Q: The target is the aminomethyltransferase folate-binding domain-containing protein from Litoreibacter.

Target sequence: MVELVARTPCEGLLPYEAGEAELSEIIPKRITSLAPFEDSTLLKPLKTALGVELPAPGQSVKAKDGRIVWTGQNQFFVLDAEVPALDAAVTDQSDAWAMVALGGAAAIDVMARICPLDCAHMTASQVARSLIGHMPAIIIRTKTGFEIMVFRAFAKTLVNEVSHVMDAVAARGALST

Starting minibinder: GDRFRLFFDEDDRLVRIENLDGDDEYAQLLFSQFAGLTKEELRDILEANKDDPEIQEILRPFIEALQ

The two are predicted to dock like this:
Amino acid sequence: MVELVARTPCEGLLPYEAGEAELSEIIPKRITSLAPFEDSTLLKPLKTALGVELPAPGQSVKAKDGRIVWTGQNQFFVLDAEVPALDAAVTDQSDAWAMVALGGAAAIDVMARICPLDCAHMTASQVARSLIGHMPAIIIRTKTGFEIMVFRAFAKTLVNEVSHVMDAVAARGALST
Amino acid sequence: GDRFRLFFDEDDRLVRIENLDGDDEYAQLLFSQFAGLTKEELRDILEANKDDPEIQEILRPFIEALQ
Repeated sequence: MVELVARTPCEGLLPYEAGEAELSEIIPKRITSLAPFEDSTLLKPLKTALGVELPAPGQSVKAKDGRIVWTGQNQFFVLDAEVPALDAAVTDQSDAWAMVALGGAAAIDVMARICPLDCAHMTASQVARSLIGHMPAIIIRTKTGFEIMVFRAFAKTLVNEVSHVMDAVAARGALST
Repeated sequence: GDRFRLFFDEDDRLVRIENLDGDDEYAQLLFSQFAGLTKEELRDILEANKDDPEIQEILRPFIEALQ
């Protein structure tokens, strides 16, 4: 009997909890990058297929069956949803990224210790590019916390650094109670 | 392997990667990861990962372009 087993980037490492913070893995159905060509006509086909326009810089939007995330100058990710043929550079990046969710009452305190962004002032749906240590990251603010994407090769390092900070925040919180 | 060209804006931030020898699929992957970083930030990432052969091979276009 032959069994094919897909390994996720953070397999065996998550979920993790410490104090008022929790870290879990997100596995999008697919990740597709979009880079619109200059003066492209992609707006109508995209809106027809996904029900929304591309977000403004620093934003993400819910779409039919997924999300569209601004990820840099003239670059977007479509998470989960299928992407039709478009007047854009379209690249499947589903196997290239690790994605995690950081939640709980301490999520903002954890983020403040792992990256230089002022994450407390991000509002739901906002997106920023930043470094976590020396790992380029896409950081998405959600209603319940943050989502973090890094290149797949950094998955273990990301989990180790975030969980270490979660432990430190939990220890500080215990002293305050 | 393929040669790549990196484009930086007036604020020294990475805004485009072009494959000179083939299609742009890998160039687009690299750009997705590193878009908007400065040359200094890219150099710091290279130094932090200097002992990781897999990361060094992924970063080869930046090593060549930043020399």

A: All structures and binding changes discussed here are computed predictions, not experimental observations.

Q: What does the binder mutation Glu41→Leu do to predicted affinity?

A: Reduces it. Glu41, on the binder's second helix, rests against target Leu131, whereas leucine only grazes it. A more hydrophobic side chain apparently gains nothing without a close fit.

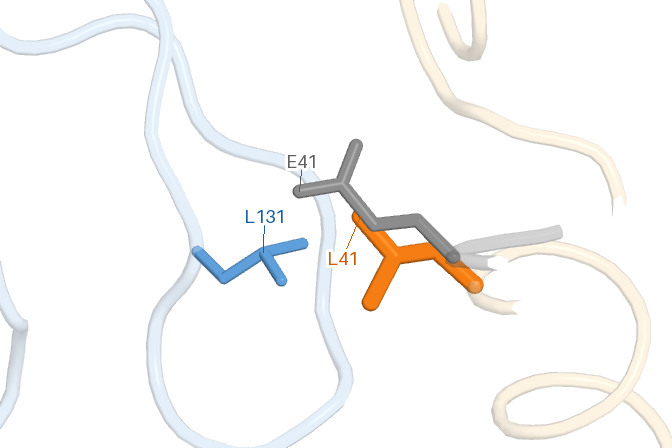
Glu41→Leu beside target Leu131, with the old side chain gray, the new one orange and target residues blue. Here and below, any dashes link polar atoms that lie close in one sampled model; a bond that most other predictions lack is treated as absent in the text.

Q: Is predicted binding gained or reduced with Leu29→Ala + Phe31→Leu?

A: Reduced. Both first-helix side chains shrink. Alanine loses target Phe151 and scarcely reaches target Gln93, while Leu31 loosens the contact with target Gln75. Lost packing is the likely cost, though either mutation could be responsible.

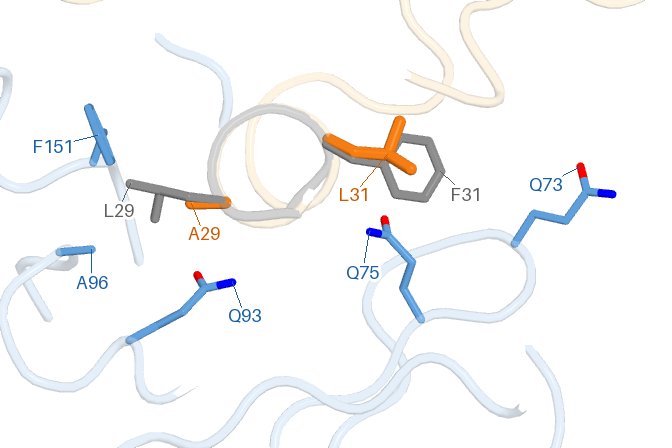
Leu29→Ala + Phe31→Leu with target Gln75, Gln93 and Phe151.

Q: How does Leu29→Val compare with the incumbent in predicted affinity?

A: It matches it closely. Valine keeps target Phe151 and gives up target Gln93, while binder Gln28 picks up target Thr91. A smaller branched hydrophobe seems adequate, but the starting design stays.

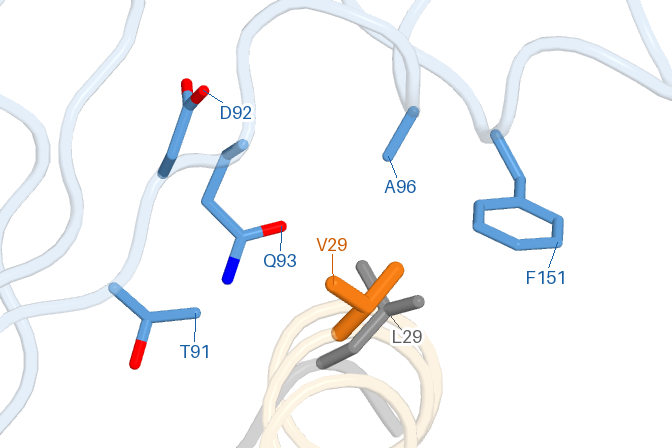
Leu29→Val with target Thr91, Gln93 and Phe151.

Q: What does Glu25→Met + Leu29→Trp + Asp44→Glu do to predicted affinity?

A: Reduces it sharply, and the model cannot place the binder reliably. Glu25 and Asp44 only skim target Thr91 and His134, so I suspect tryptophan crowds the space Leu29 fills by target Gln93 and Phe151.

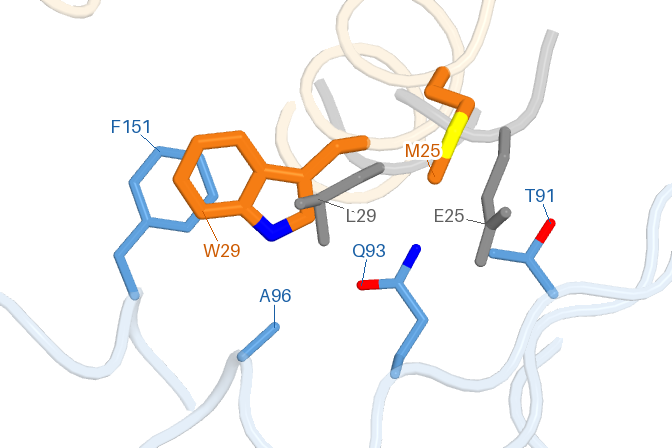
Leu29→Trp + Glu25→Met with target Thr91, Gln93 and Phe151.

Q: Is predicted binding gained or reduced with Gln33→Leu + Phe34→Trp + Ala48→Leu?

A: Reduced. Leu33 keeps target Phe151 and the backbone hydrogen bond to target Arg129, but loses target Trp97. Trp34 and Leu48 meet the same target residues as before, Pro136 and His134, so their extra bulk finds no new partner.

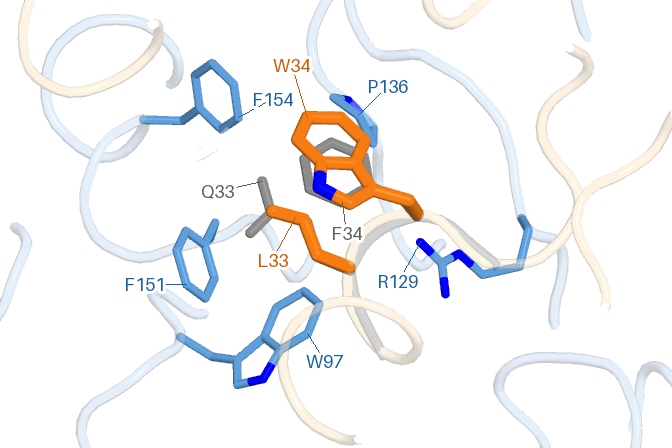
Gln33→Leu + Phe34→Trp with target Trp97, Arg129, Pro136 and Phe151.

Q: How does Ala35→Gln compare with the incumbent in predicted affinity?

A: It outperforms it and becomes the incumbent. Alanine, in the loop after the binder's first helix, hardly reaches target Arg129. Glutamine lies against the target's Gly72 and Arg129, and hydrogen bonds to its Gln75 and the backbone of Gln73. A long side chain ending in an amide appears well suited to this polar patch.

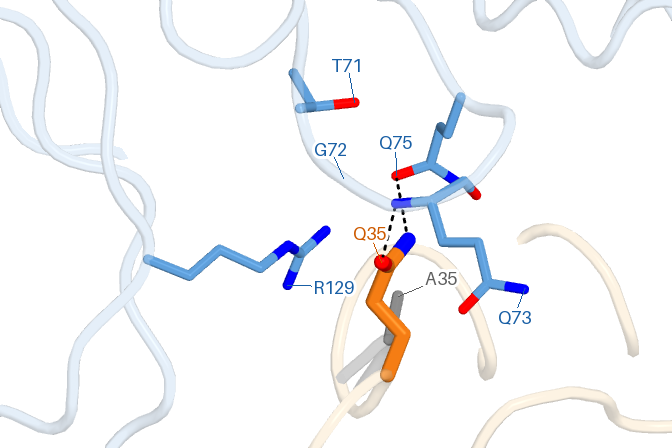
Ala35→Gln with target Gly72, Gln73, Gln75 and Arg129.

Q: What does Val15→Arg + Ser32→Tyr + Gln33→Leu do to predicted affinity?

A: Lowers it greatly. Arg15, on the binder's second strand, gains a hydrogen bond to target Gln73. But Tyr32 trades serine's bonds to target Gln75 and Gln93 for one to target Ser33, and Leu33 cannot make glutamine's bond to the backbone of target Phe151. The aromatic ring may be too large for serine's niche.

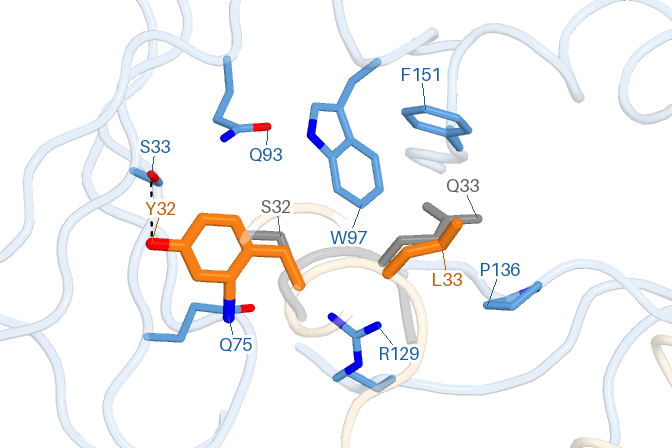
Ser32→Tyr + Gln33→Leu with target Ser33, Gln75, Gln93 and Phe151.

Q: Is predicted binding gained or reduced with Ile45→Asn + Asn49→Val?

A: Much reduced. On the second helix, Val49 gains contact with target Phe154, but Asn45 replaces isoleucine's packing against target His134 and Pro136 with a hydrogen bond to the His134 backbone. Binder Gln33 also loses target Trp97. The new bond probably cannot repay the lost nonpolar contact.

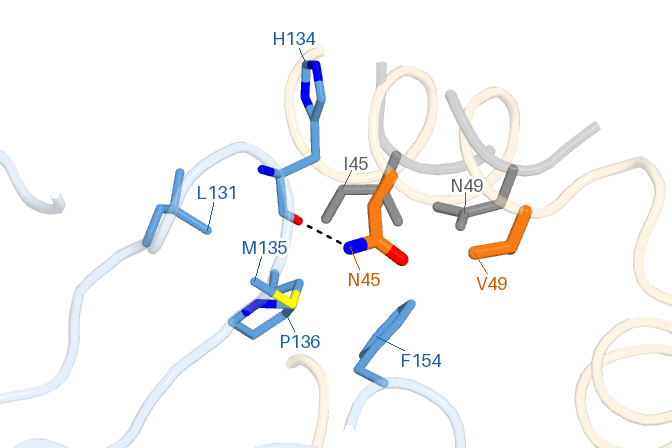
Ile45→Asn + Asn49→Val with target His134, Pro136 and Phe154.

Q: How does Leu29→Tyr + Phe34→Asn + Leu37→Phe compare with the incumbent in predicted affinity?

A: It falls far short, with no trustworthy bound arrangement. In the incumbent, Leu29 touches target Gln93, Ala96 and Phe151, Phe34 covers target Pro136, and Leu37 meets target Leu131 and Pro136. Crowding at 29 or 37, or a polar group at 34, could each spoil that fit.

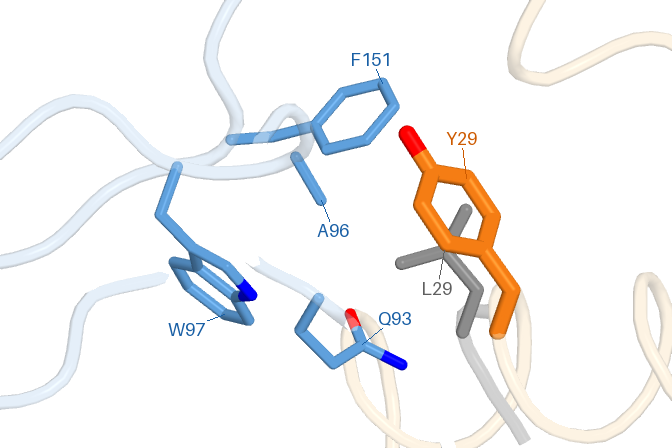
Leu29→Tyr with target Gln93, Ala96 and Phe151.

Q: What does Leu29→Ile + Leu46→Ile + Asn49→Tyr do to predicted affinity?

A: Raises it, and all three carry forward. Asn49 only brushes target Phe154, whereas tyrosine lies against both that ring and target His134. Ile29 keeps target Phe151 and exchanges target Gln93 and Ala96 for Thr91; position 46 makes no lasting contact either way. The added aromatic packing is a plausible cause, but it is not isolated.

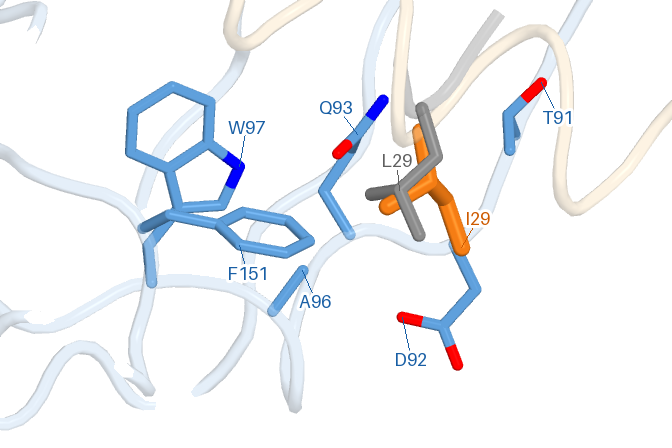
Leu29→Ile with target Thr91, Gln93, Ala96 and Phe151.

Q: Is predicted binding gained or reduced with Ala48→Leu?

A: Reduced. Leucine touches target His134 as alanine does, but binder Tyr49 loses that histidine and binder Glu41 loses target Leu131. Although binder Phe34 gains target Phe154, the larger side chain seems to unseat its neighbors on the second helix.

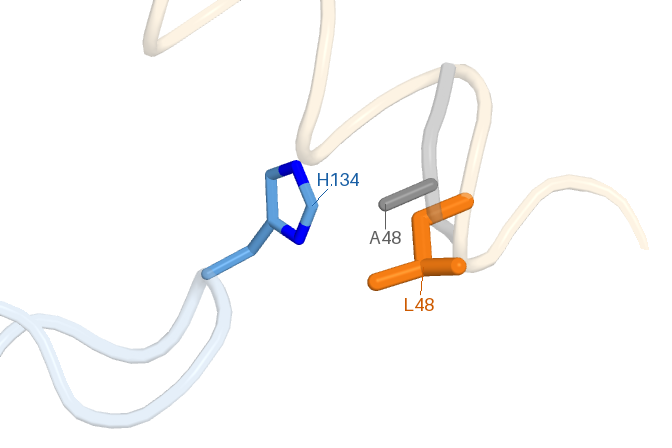
Ala48→Leu beside target His134.

Q: How does Ile29→Asn + Gln33→Trp compare with the incumbent in predicted affinity?

A: It trails by a wide margin. Asn29 hydrogen bonds to target Gln93 but abandons target Thr91 and Phe151. Trp33 still meets target Trp97 and Phe151, without glutamine's bonds to the target backbone. Binder Ser32 also loses its bond to target Gln75 and its contact with Phe77, suggesting a disturbed first helix.

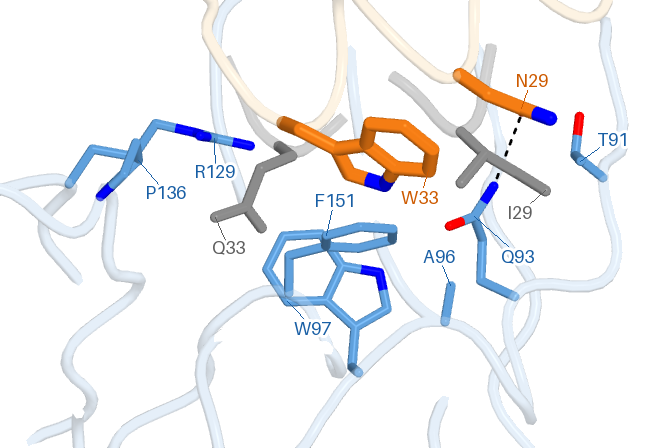
Gln33→Trp + Ile29→Asn with target Thr91, Gln93, Trp97 and Phe151.

Q: What does Val15→Leu + Gln33→Arg + Ile55→Arg do to predicted affinity?

A: Reduces it steeply. Position 15 stays marginal. On the third helix, Arg55 keeps target Phe154 and adds hydrogen bonds to target Thr157 and the Ala153 backbone. However, Arg33 loses target Trp97 and all of glutamine's hydrogen bonds, while binder Ile29 and Ile58 leave target Phe151. A long, charged side chain probably fits poorly in this aromatic site.

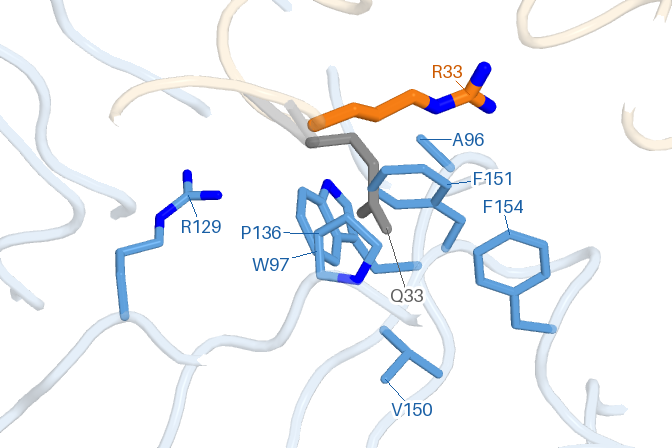
Gln33→Arg with target Trp97, Arg129, Pro136 and Phe151.

Q: Is predicted binding gained or reduced with Ser32→Pro + Ala48→Ser?

A: Reduced. Proline keeps the backbone bond to target Arg129 but has no hydroxyl for target Gln75 and Gln93, and binder Gln35 loses its own bond to Gln75. Ser48 adds a bond to target His134, which seemingly cannot offset the weakened polar network.

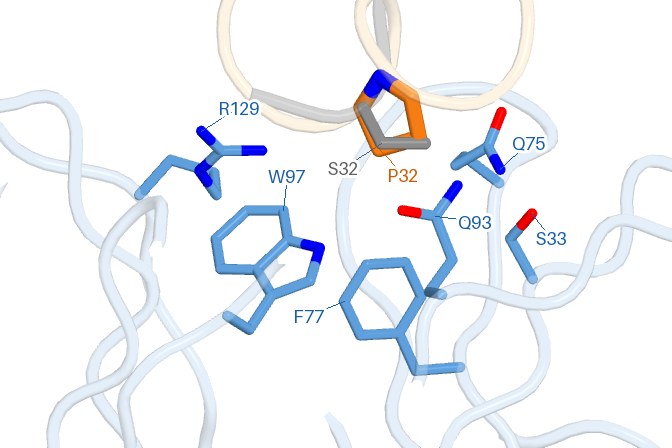
Ser32→Pro with target Gln75, Phe77, Gln93 and Arg129.

Q: How does Phe34→Pro + Glu41→Leu + Ile45→Leu compare with the incumbent in predicted affinity?

A: It falls well below it, and how it would dock is uncertain. The original residues together cover target Leu131, His134 and Pro136. Proline removes an aromatic ring and may distort the first helix, and Glu41→Leu is already unfavorable alone, so Leu45 cannot be judged separately.

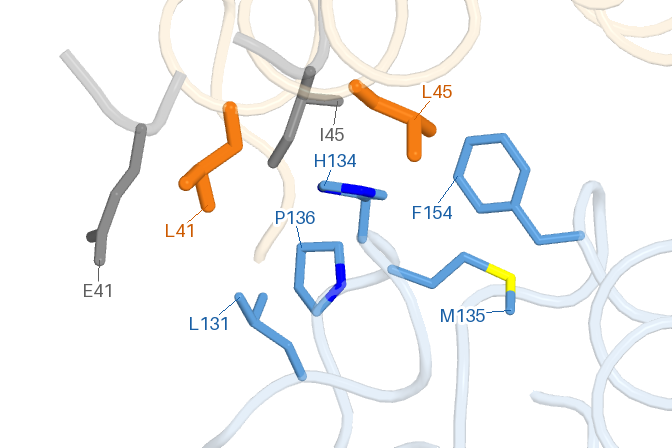
Ile45→Leu + Glu41→Leu with target Leu131, His134 and Pro136.

Q: What does Gln33→Ala + Ile58→Asp do to predicted affinity?

A: Raises it, making this the incumbent. Alanine gives up glutamine's bonds to the backbone of target Pro136 and Phe151, yet keeps target Trp97, Phe151 and the backbone bond to Arg129. Binder Leu30 and Phe34 now reach Phe151, while binder Ile29 shifts from it to target Ala96. The smaller residue may let the helix settle closer. Asp58 touches Phe151 as isoleucine does, and the contacts do not explain its contribution.

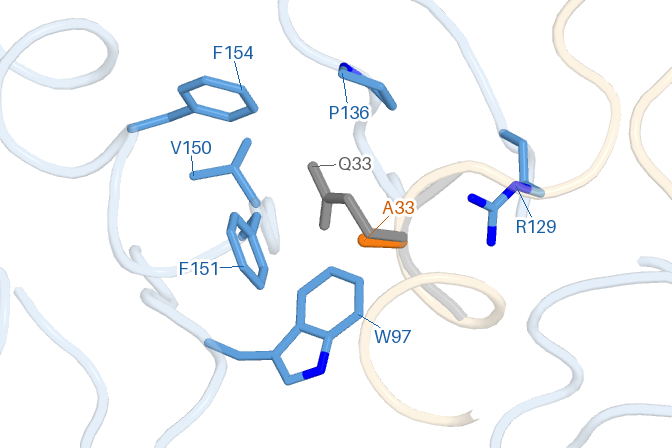
Gln33→Ala with target Trp97, Arg129, Pro136 and Phe151.

Q: Is predicted binding gained or reduced with Asn19→Ser + Leu30→Tyr?

A: Neither; it is about the same, so the incumbent stays. Position 19 has no stable target contact, and tyrosine meets target Phe151 as leucine does. Binder Ile29 regains that ring while binder Asp58 loses it, changes that may cancel.

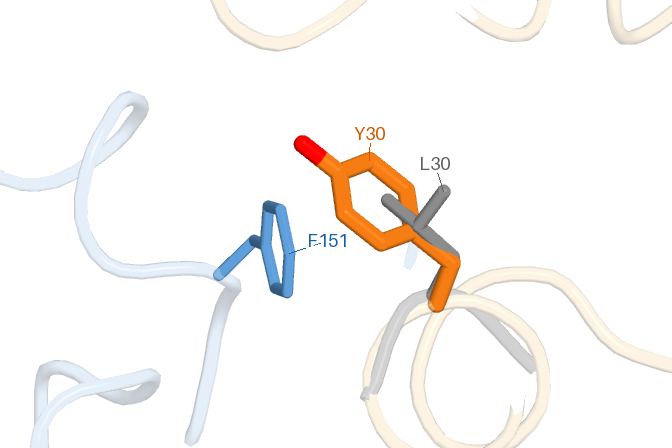
Leu30→Tyr beside target Phe151.

Q: How does Glu25→Leu compare with the incumbent in predicted affinity?

A: It is roughly level and is not kept. Both side chains only skim target Thr91 and Asp92, so this first-helix position looks peripheral. Binder Tyr26 and Ile29 gain contact with target Phe151, without a clear benefit.

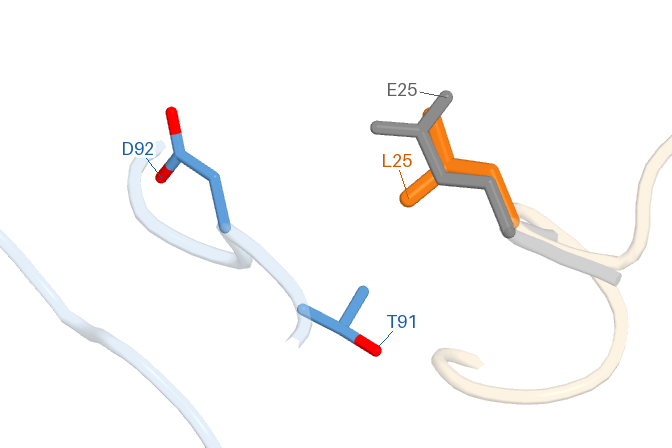
Glu25→Leu with target Thr91 and Asp92.

Q: Which design is best overall?

A: The one carrying Leu29→Ile + Gln33→Ala + Ala35→Gln + Leu46→Ile + Asn49→Tyr + Ile58→Asp. It is predicted to bind far better than the start, with a confidently modelled interface.

Final sequence: GDRFRLFFDEDDRLVRIENLDGDDEYAQILFSAFQGLTKEELRDIIEAYKDDPEIQEDLRPFIEALQ

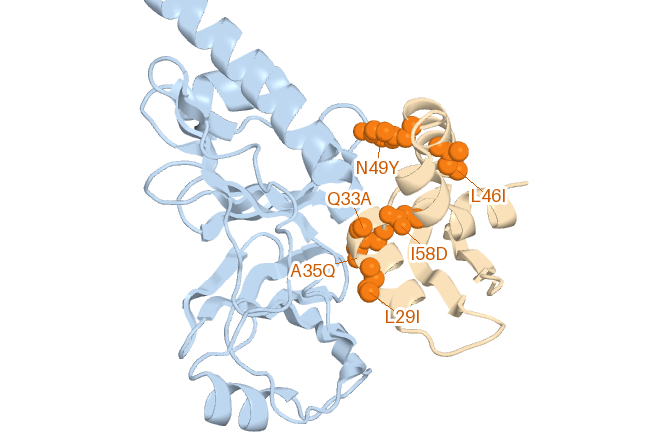
The final complex, with the target pale blue, the binder pale orange and side chains that differ from the start as orange spheres.

Q: What does this target want from a binder?

A: The predictions favor small residues at the center of the first helix: serine at 32, hydrogen bonding to target Gln75 and Gln93, and alanine at 33, against target Trp97 and Phe151. Both bond to target Arg129 through the backbone. Glutamine at 35 extends this polar network and is the only gain traced to a single mutation.

Around them, the predictions favor a medium branched hydrophobe at 29 and nonpolar cover for the target's His134, Pro136, Phe151 and Phe154, supplied by binder Leu30, Phe34, Ile45, Tyr49 and Ile55. Position 48 does best as alanine, and 41 does better as glutamate than leucine.

They disfavor leucine at 48 and, on the evidence of combined mutations only, aromatics at 29, bulky replacements at 32 or 33, proline at 32 or 34, and trading hydrophobic packing at 29 or 45 for a hydrogen bond.